# A Helical Minibinder for S-Ribosylhomocysteine Lyase

On the surface of S-ribosylhomocysteine lyase from *Sporolactobacillus*, two neighboring helices form a largely polar patch. Asparagines, a histidine and acidic side chains surround an exposed leucine, and a 64-residue minibinder covers this patch with its second and third helices.

Target sequence: MTERRKMNVESFNLDHTKVKAPYVRLVGVTKAPHGDEIYKYDVRFCQPNEEHMEMPALHSLEHLMAENIRNHIDNIFDVGPMGCQTGFYVSIIDNSSYDAILQALELTLTDVLNATEVPAANCYQCGWAASHDLVGAKKIAEKMLAHKAEWKEIYA

Starting binder sequence: MTEYERSMAALRRIARRADAQFLPNVRSYMAILRRAEAEGKSPAYLRLIARSIQRKFDKHLAAQ

Computed backbone of the complex, before any changes:
Amino acid sequence: MTERRKMNVESFNLDHTKVKAPYVRLVGVTKAPHGDEIYKYDVRFCQPNEEHMEMPALHSLEHLMAENIRNHIDNIFDVGPMGCQTGFYVSIIDNSSYDAILQALELTLTDVLNATEVPAANCYQCGWAASHDLVGAKKIAEKMLAHKAEWKEIYA
Amino acid sequence: MTEYERSMAALRRIARRADAQFLPNVRSYMAILRRAEAEGKSPAYLRLIARSIQRKFDKHLAAQ
Repeated sequence: MTERRKMNVESFNLDHTKVKAPYVRLVGVTKAPHGDEIYKYDVRFCQPNEEHMEMPALHSLEHLMAENIRNHIDNIFDVGPMGCQTGFYVSIIDNSSYDAILQALELTLTDVLNATEVPAANCYQCGWAASHDLVGAKKIAEKMLAHKAEWKEIYA
Repeated sequence: MTEYERSMAALRRIARRADAQFLPNVRSYMAILRRAEAEGKSPAYLRLIARSIQRKFDKHLAAQ
């Protein structure tokens, strides 16, 4: 256990030198005032401080993941990229099943491999439509799927 | 009838109705289903594969 000062943001309390990407990590559960629970997952593609996704490919992957994951699991609250470009946060309401998230992620990344276009990559539906790279998103998805057996293995 | 047989039948029904744009997605999901069965994945996962591609197909039809 680290003796570093406890931070308000949970991800600042993760020792990024002790993890082995790729992985899927339950960050925590937030209980809403009326009893619903939000489960937040750290879906880490790149080894922290060693590599990161390029923004055009990450942006396309965000669009593809966000649109497609909702076909594979109900109650997705959000899919959002990390500012460090090493992964995504995925949050879901009232679903405690870690295996359901892993299964949904596998099918979602398969959808990325099958995609012929990036959804919503136009100036009406996207804030920076010029910044997309479908080929790059597919390369990232392919690599992530190749390590599927290791997704539950968070710590090195 | 096994869950694999039920799920594959569902995928074949979609394949018969799919246009050229969607058909590759169905074929990809058939490959996933075959692999999942060969690897001994749970019946619940096999059902998920079938439900997932059906949801994608329904949305594809609605967008036409």

Each trial mutates the incumbent, the best design so far. All structures and effects on binding come from prediction, not from experiment. Mutations always belong to the binder, and residues numbered above 64 belong to the target.

## The central faces of helices 2 and 3

Trial 1, I32W in helix 2, is predicted to be strongly deleterious. Ile32 rests against the target's Leu107 and Thr110, whereas the tryptophan variant has no reliable bound arrangement. The indole is probably too bulky for this space.

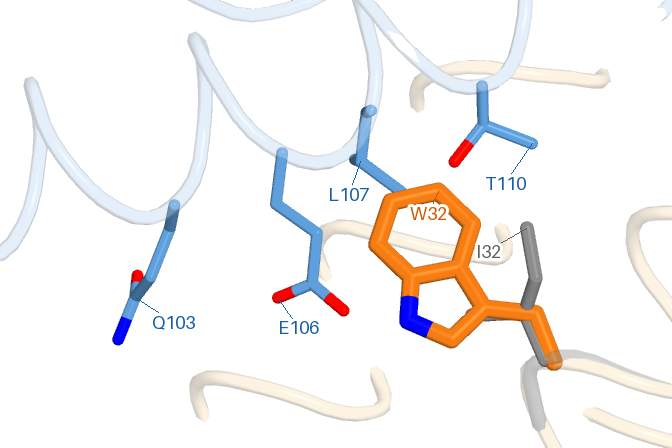
I32W is overlaid on the earlier design's pose, with the old side chain in gray, the new one in orange, and target Gln103, Glu106, Leu107 and Thr110 in blue. Throughout, dashed lines are the polar contacts of just the one model drawn; the text follows the consensus of the predictions, so the two can differ.

Trial 2 makes S52H in helix 3, also with a strongly deleterious prediction. Ser52 sits against target His72 and hydrogen-bonds to it and to the backbone of Asn71. With histidine, the binder cannot be placed with confidence, suggesting that a ring does not fit where the small hydroxyl does.

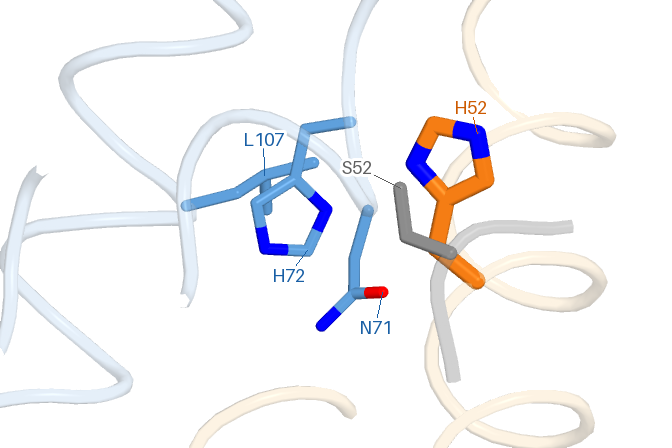
S52H is shown with target Asn71, His72 and Leu107.

Trial 3 combines Y45Q and K56Y in helix 3, and the pair is predicted to be strongly deleterious. Tyr45 touches target Gln103 and hydrogen-bonds to Glu106, while Lys56 hydrogen-bonds to Asn68 and forms a salt bridge with Asp111. No dependable complex emerges, and neither mutation can be blamed alone.

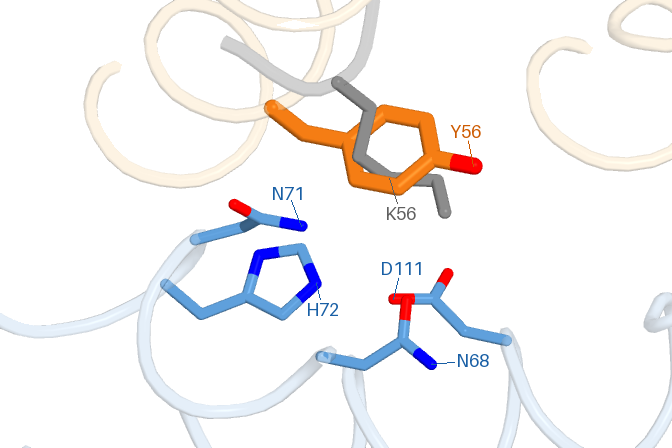
K56Y appears beside target Asn68, Asn71, His72 and Asp111.

In trial 4, S28Q in helix 2 is predicted to be deleterious. Glutamine keeps serine's hydrogen bond to target Asn114 and adds packing against Thr110. However, the binder's Tyr45 loses its bond to Glu106, and Leu48 leaves His72 and Leu107. The longer side chain may shift how the binder sits.

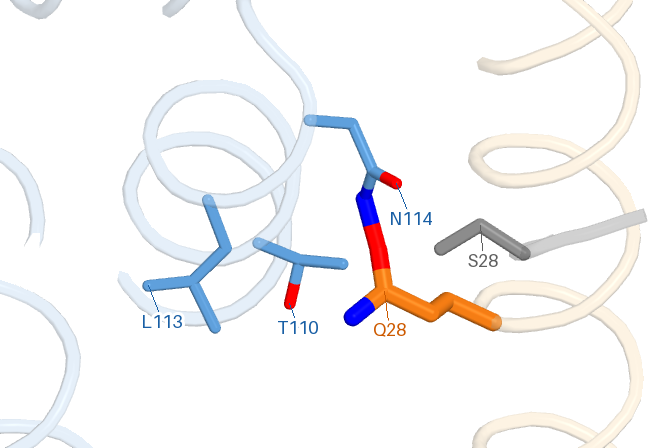
S28Q is drawn with target Thr110, Leu113 and Asn114.

The prediction for trial 5, Y29T in helix 2, is strongly deleterious. Tyr29 covers target Leu107 and hydrogen-bonds to Asp111, serving nonpolar and polar neighbors at once. Threonine is probably too short to do both, and the variant's placement is uncertain.

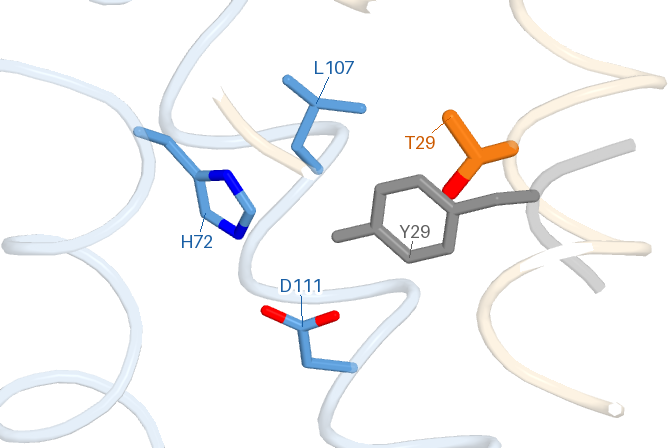
Y29T is shown near target His72, Leu107 and Asp111.

## Along helix 3 and across to helix 2

Trial 6, I49F in helix 3, is predicted to be neutral. Ile49 only grazes target Leu107, whereas phenylalanine lies against both Leu107 and Gln103. Neighboring Leu48 loses contact with His72 and Leu107, so gains and losses may cancel. The starting design remains the incumbent.

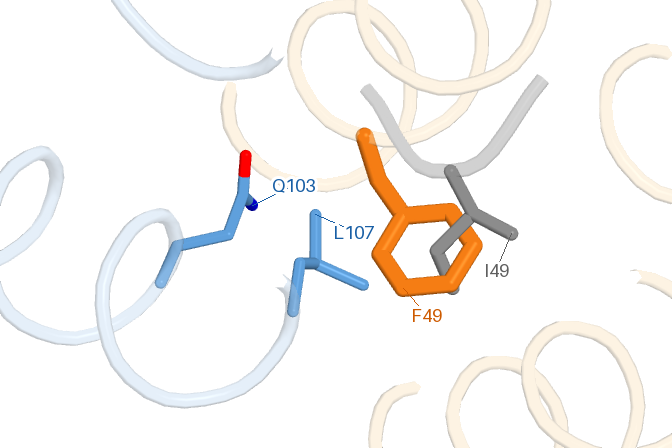
I49F appears with target Gln103 and Leu107.

Trial 7, I53M in helix 3, is predicted to be strongly beneficial, and the variant becomes the incumbent. Neither side chain makes lasting contact with the target, so the contacts do not explain the gain. Flexible methionine might improve packing within the binder, but that is conjecture.

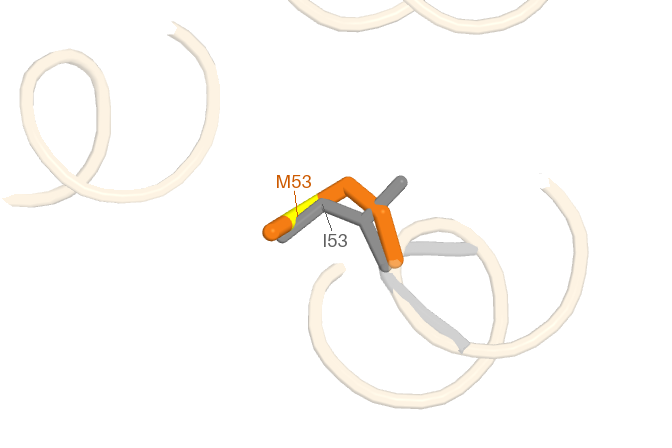
I53M is shown with no target residue close enough to draw.

For trial 8, R55K in helix 3, the predicted effect is neutral. Lysine still lies against target Asn71 but lacks arginine's salt bridge to Asp74. That ion pair appears to contribute little, as is common where water competes for the charges. Arg55 stays.

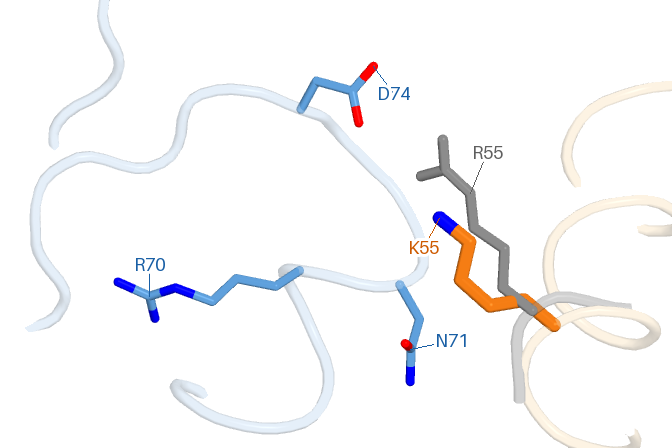
R55K is drawn beside target Arg70, Asn71 and Asp74.

Trial 9 pairs S28L with I32R in helix 2 and is predicted to be strongly deleterious. No convincing bound structure results. Leucine cannot supply Ser28's hydrogen bond to target Asn114, and arginine brings bulk and charge to Ile32's site on Leu107 and Thr110. Either mismatch could be responsible.

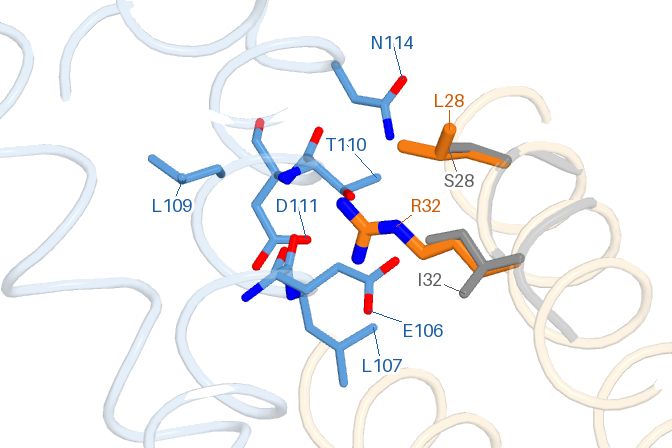
S28L and I32R are overlaid on the earlier design's pose, near target Glu106, Leu107, Thr110 and Asn114.

Trial 10 introduces R51N in helix 3, which is predicted to be beneficial and joins Met53 in the incumbent. Arg51 merely brushes target His72, and asparagine has no persistent target contact. Elsewhere, the binder's Gln21 gains a hydrogen bond to Thr116 and its Asn25 gains another to Asp111, while Tyr45 and Leu48 lose some contacts. The benefit seems indirect, perhaps reflecting a change in seating.

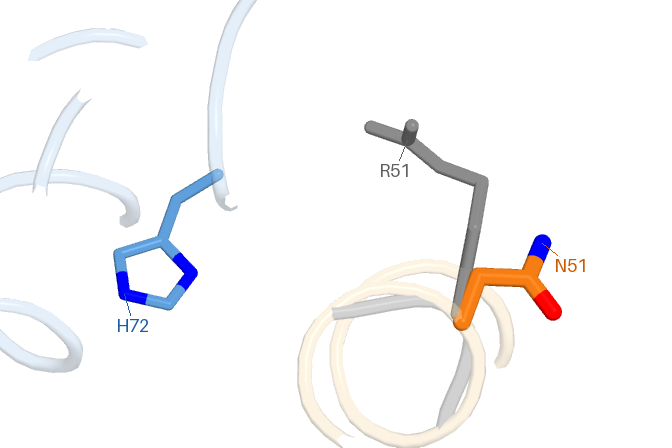
R51N appears next to target His72.

Together, I32Y in helix 2 and K56R in helix 3 are predicted to be strongly deleterious in trial 11. Tyr32 keeps the contacts with target Leu107 and Thr110 and adds hydrogen bonds to Asp111 and Asn114. Arg56, however, touches only Asn71, giving up lysine's bond to Asn68 and salt bridge with Asp111. The recently gained bonds from Gln21 and Asn25 also vanish. The mutations cannot be separated, but extra bonds at one position evidently do not ensure a better prediction.

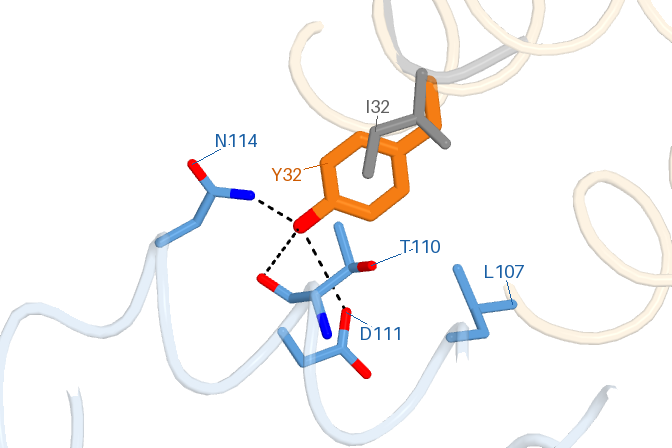
I32Y is shown with the old binder overlaid on the new pose, beside target Leu107, Thr110, Asp111 and Asn114.

Trial 12 combines A31E in helix 2 with L48N in helix 3. The pair is predicted to be beneficial, and both are carried forward. Position 31 makes no stable target contact in either form. Leu48 rests on target Gln103, whereas Asn48 hydrogen-bonds to Gln103 and the backbone of His72. The binder's Ile32 also reaches Glu106, although Lys56 loses its salt bridge. An amide plausibly suits this polar site, but the credit cannot go to L48N alone.

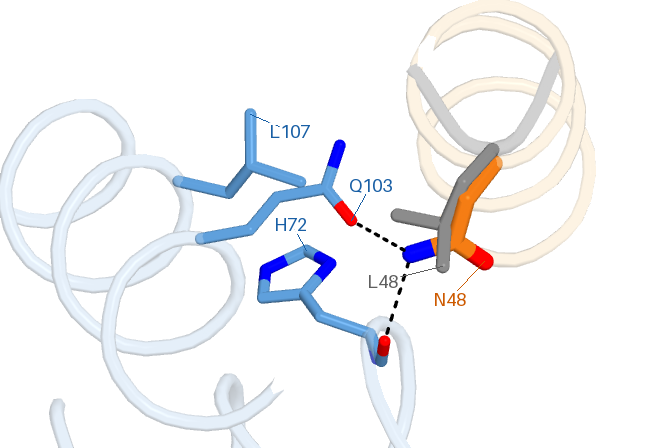
L48N is drawn with target His72, Gln103 and Leu107.

## The rim near target Asn114 and Thr116, and outlying positions

Trial 13, Q21K in the loop before helix 2, is predicted to be neutral. Lysine keeps glutamine's contact with target Thr116 but not its hydrogen bond, which therefore seems dispensable. The incumbent retains Gln21.

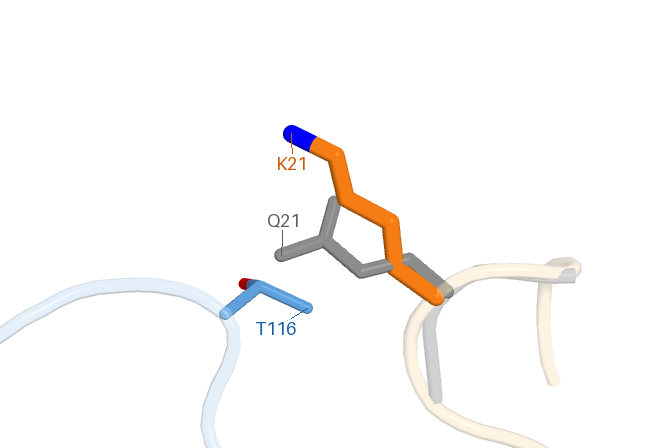
Q21K is shown beside target Thr116.

In trial 14, N25K in helix 2 has a deleterious predicted effect. Asn25 hydrogen-bonds to target Asp111 and leans on Asn114. Lysine stays against Asn114 but bonds to its backbone instead of to Asp111, and the binder's Gln21 loses Thr116. The short amide probably fits better, and a nearby acid does not guarantee a new lysine a salt bridge.

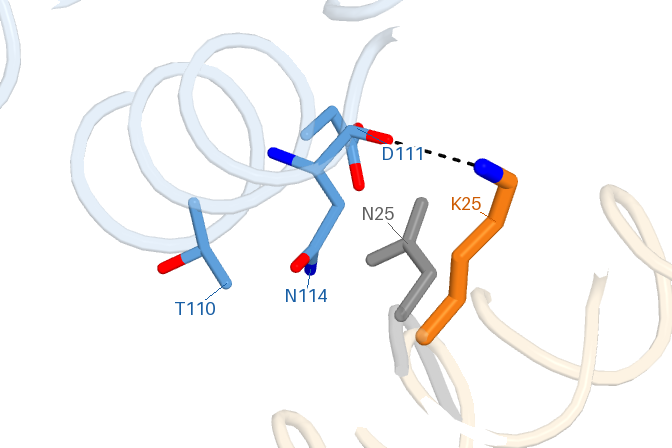
N25K appears with target Thr110, Asp111 and Asn114.

Trial 15 couples N25R with R55N and is predicted to be strongly deleterious. Arg25 touches target Asn114 but, like lysine, lacks the bond to Asp111. In helix 3, Asn55 preserves the hydrogen bond to the backbone of target Asn71 but loses arginine's packing there. The result fits a preference for asparagine at position 25, though either mutation may contribute.

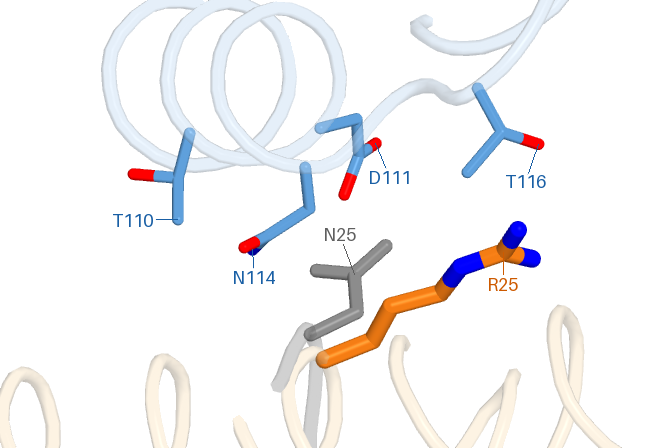
N25R is drawn near target Thr110, Asp111, Asn114 and Thr116.

Trial 16 places S7A in helix 1, with a neutral prediction. Neither serine nor alanine steadily engages the target, consistent with a position outside the interface. The mutation is not kept.

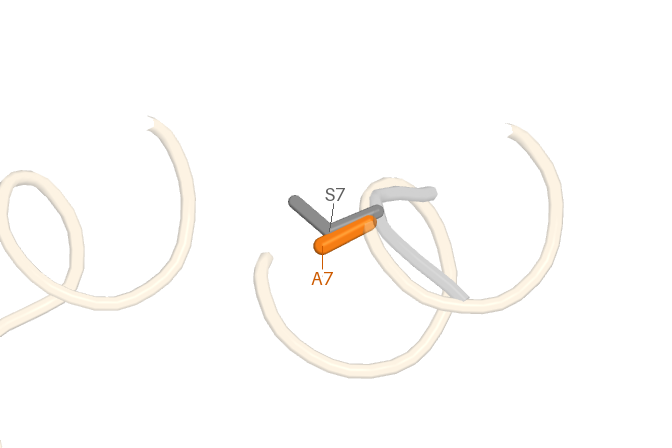
S7A is shown with no target residue near enough to include.

The loop mutation Q21R, in trial 17, is likewise predicted to be neutral and is set aside. Arginine only skims target Thr116, giving up glutamine's hydrogen bond and close packing. Together with Q21K, this suggests a tolerant edge position.

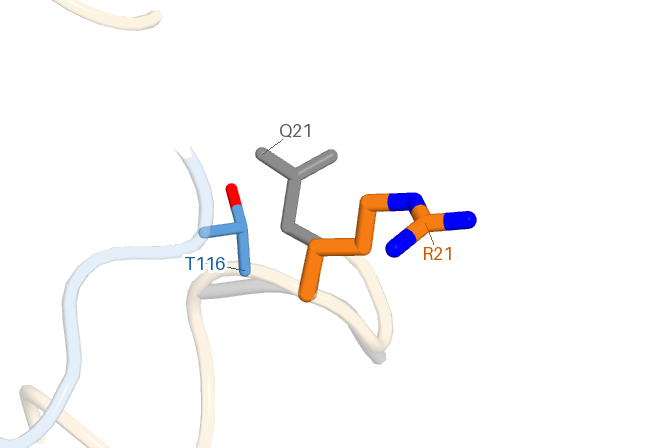
Q21R appears beside target Thr116.

Trial 18, P24Y near the start of helix 2, is predicted to be deleterious. Both residues make only glancing contact with target Asn114, but the binder loses hydrogen bonds from Asn25 to Asp111 and from Lys56 to Asn68. Proline often suits the first turn of a helix, and its rigidity may help position this one.

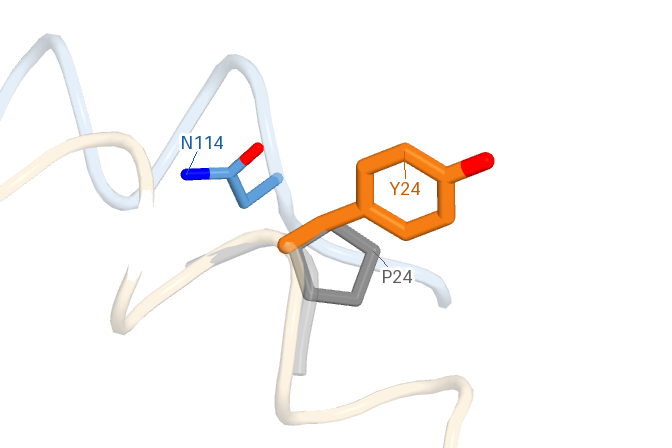
P24Y is drawn with target Asn114.

## The interface as a whole

The best design is the incumbent from trial 12, carrying A31E, L48N, R51N and I53M. Its predicted binding is far better than that of the starting design, and its interface is modelled with confidence.

Final binder sequence: MTEYERSMAALRRIARRADAQFLPNVRSYMEILRRAEAEGKSPAYLRNIANSMQRKFDKHLAAQ

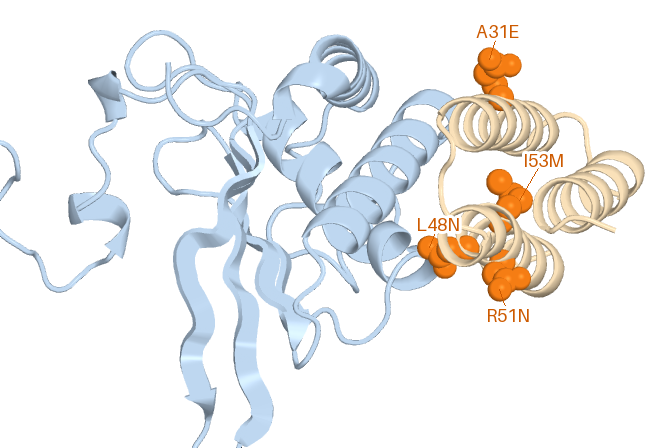
The final complex shows the target in pale blue and the binder in pale orange, with side chains that differ from the start as orange spheres.

The predictions favor a compact nonpolar center surrounded by hydrogen bonds. On binder helix 2, Ile32 supplies a medium-sized aliphatic group for target Leu107 and Thr110, while Tyr29 covers the same residues and bonds to His72 and Asp111. Short polar side chains suit positions 25 and 28, facing Asp111 and Asn114. Arg35 pairs with target Glu106, although no trial tests it.

On helix 3, the predictions favor small, polar Ser52 against target Asn71 and His72. Tyr45 and Asn48 engage Gln103, and the long basic side chains of Arg55, Lys56 and Lys59 gather around Asn71, though their individual contributions are less certain. Met53 and Asn51 are each favored without steady target contact, so positions beside the interface also deserve attention.

Binder positions 7, 21 and 49 tolerate the mutations tried, and position 55 accepts lysine. The changes to avoid, according to the predictions, are added bulk at 32 or 52, longer side chains at 25 or 28, a short replacement for Tyr29, and tyrosine in place of Pro24.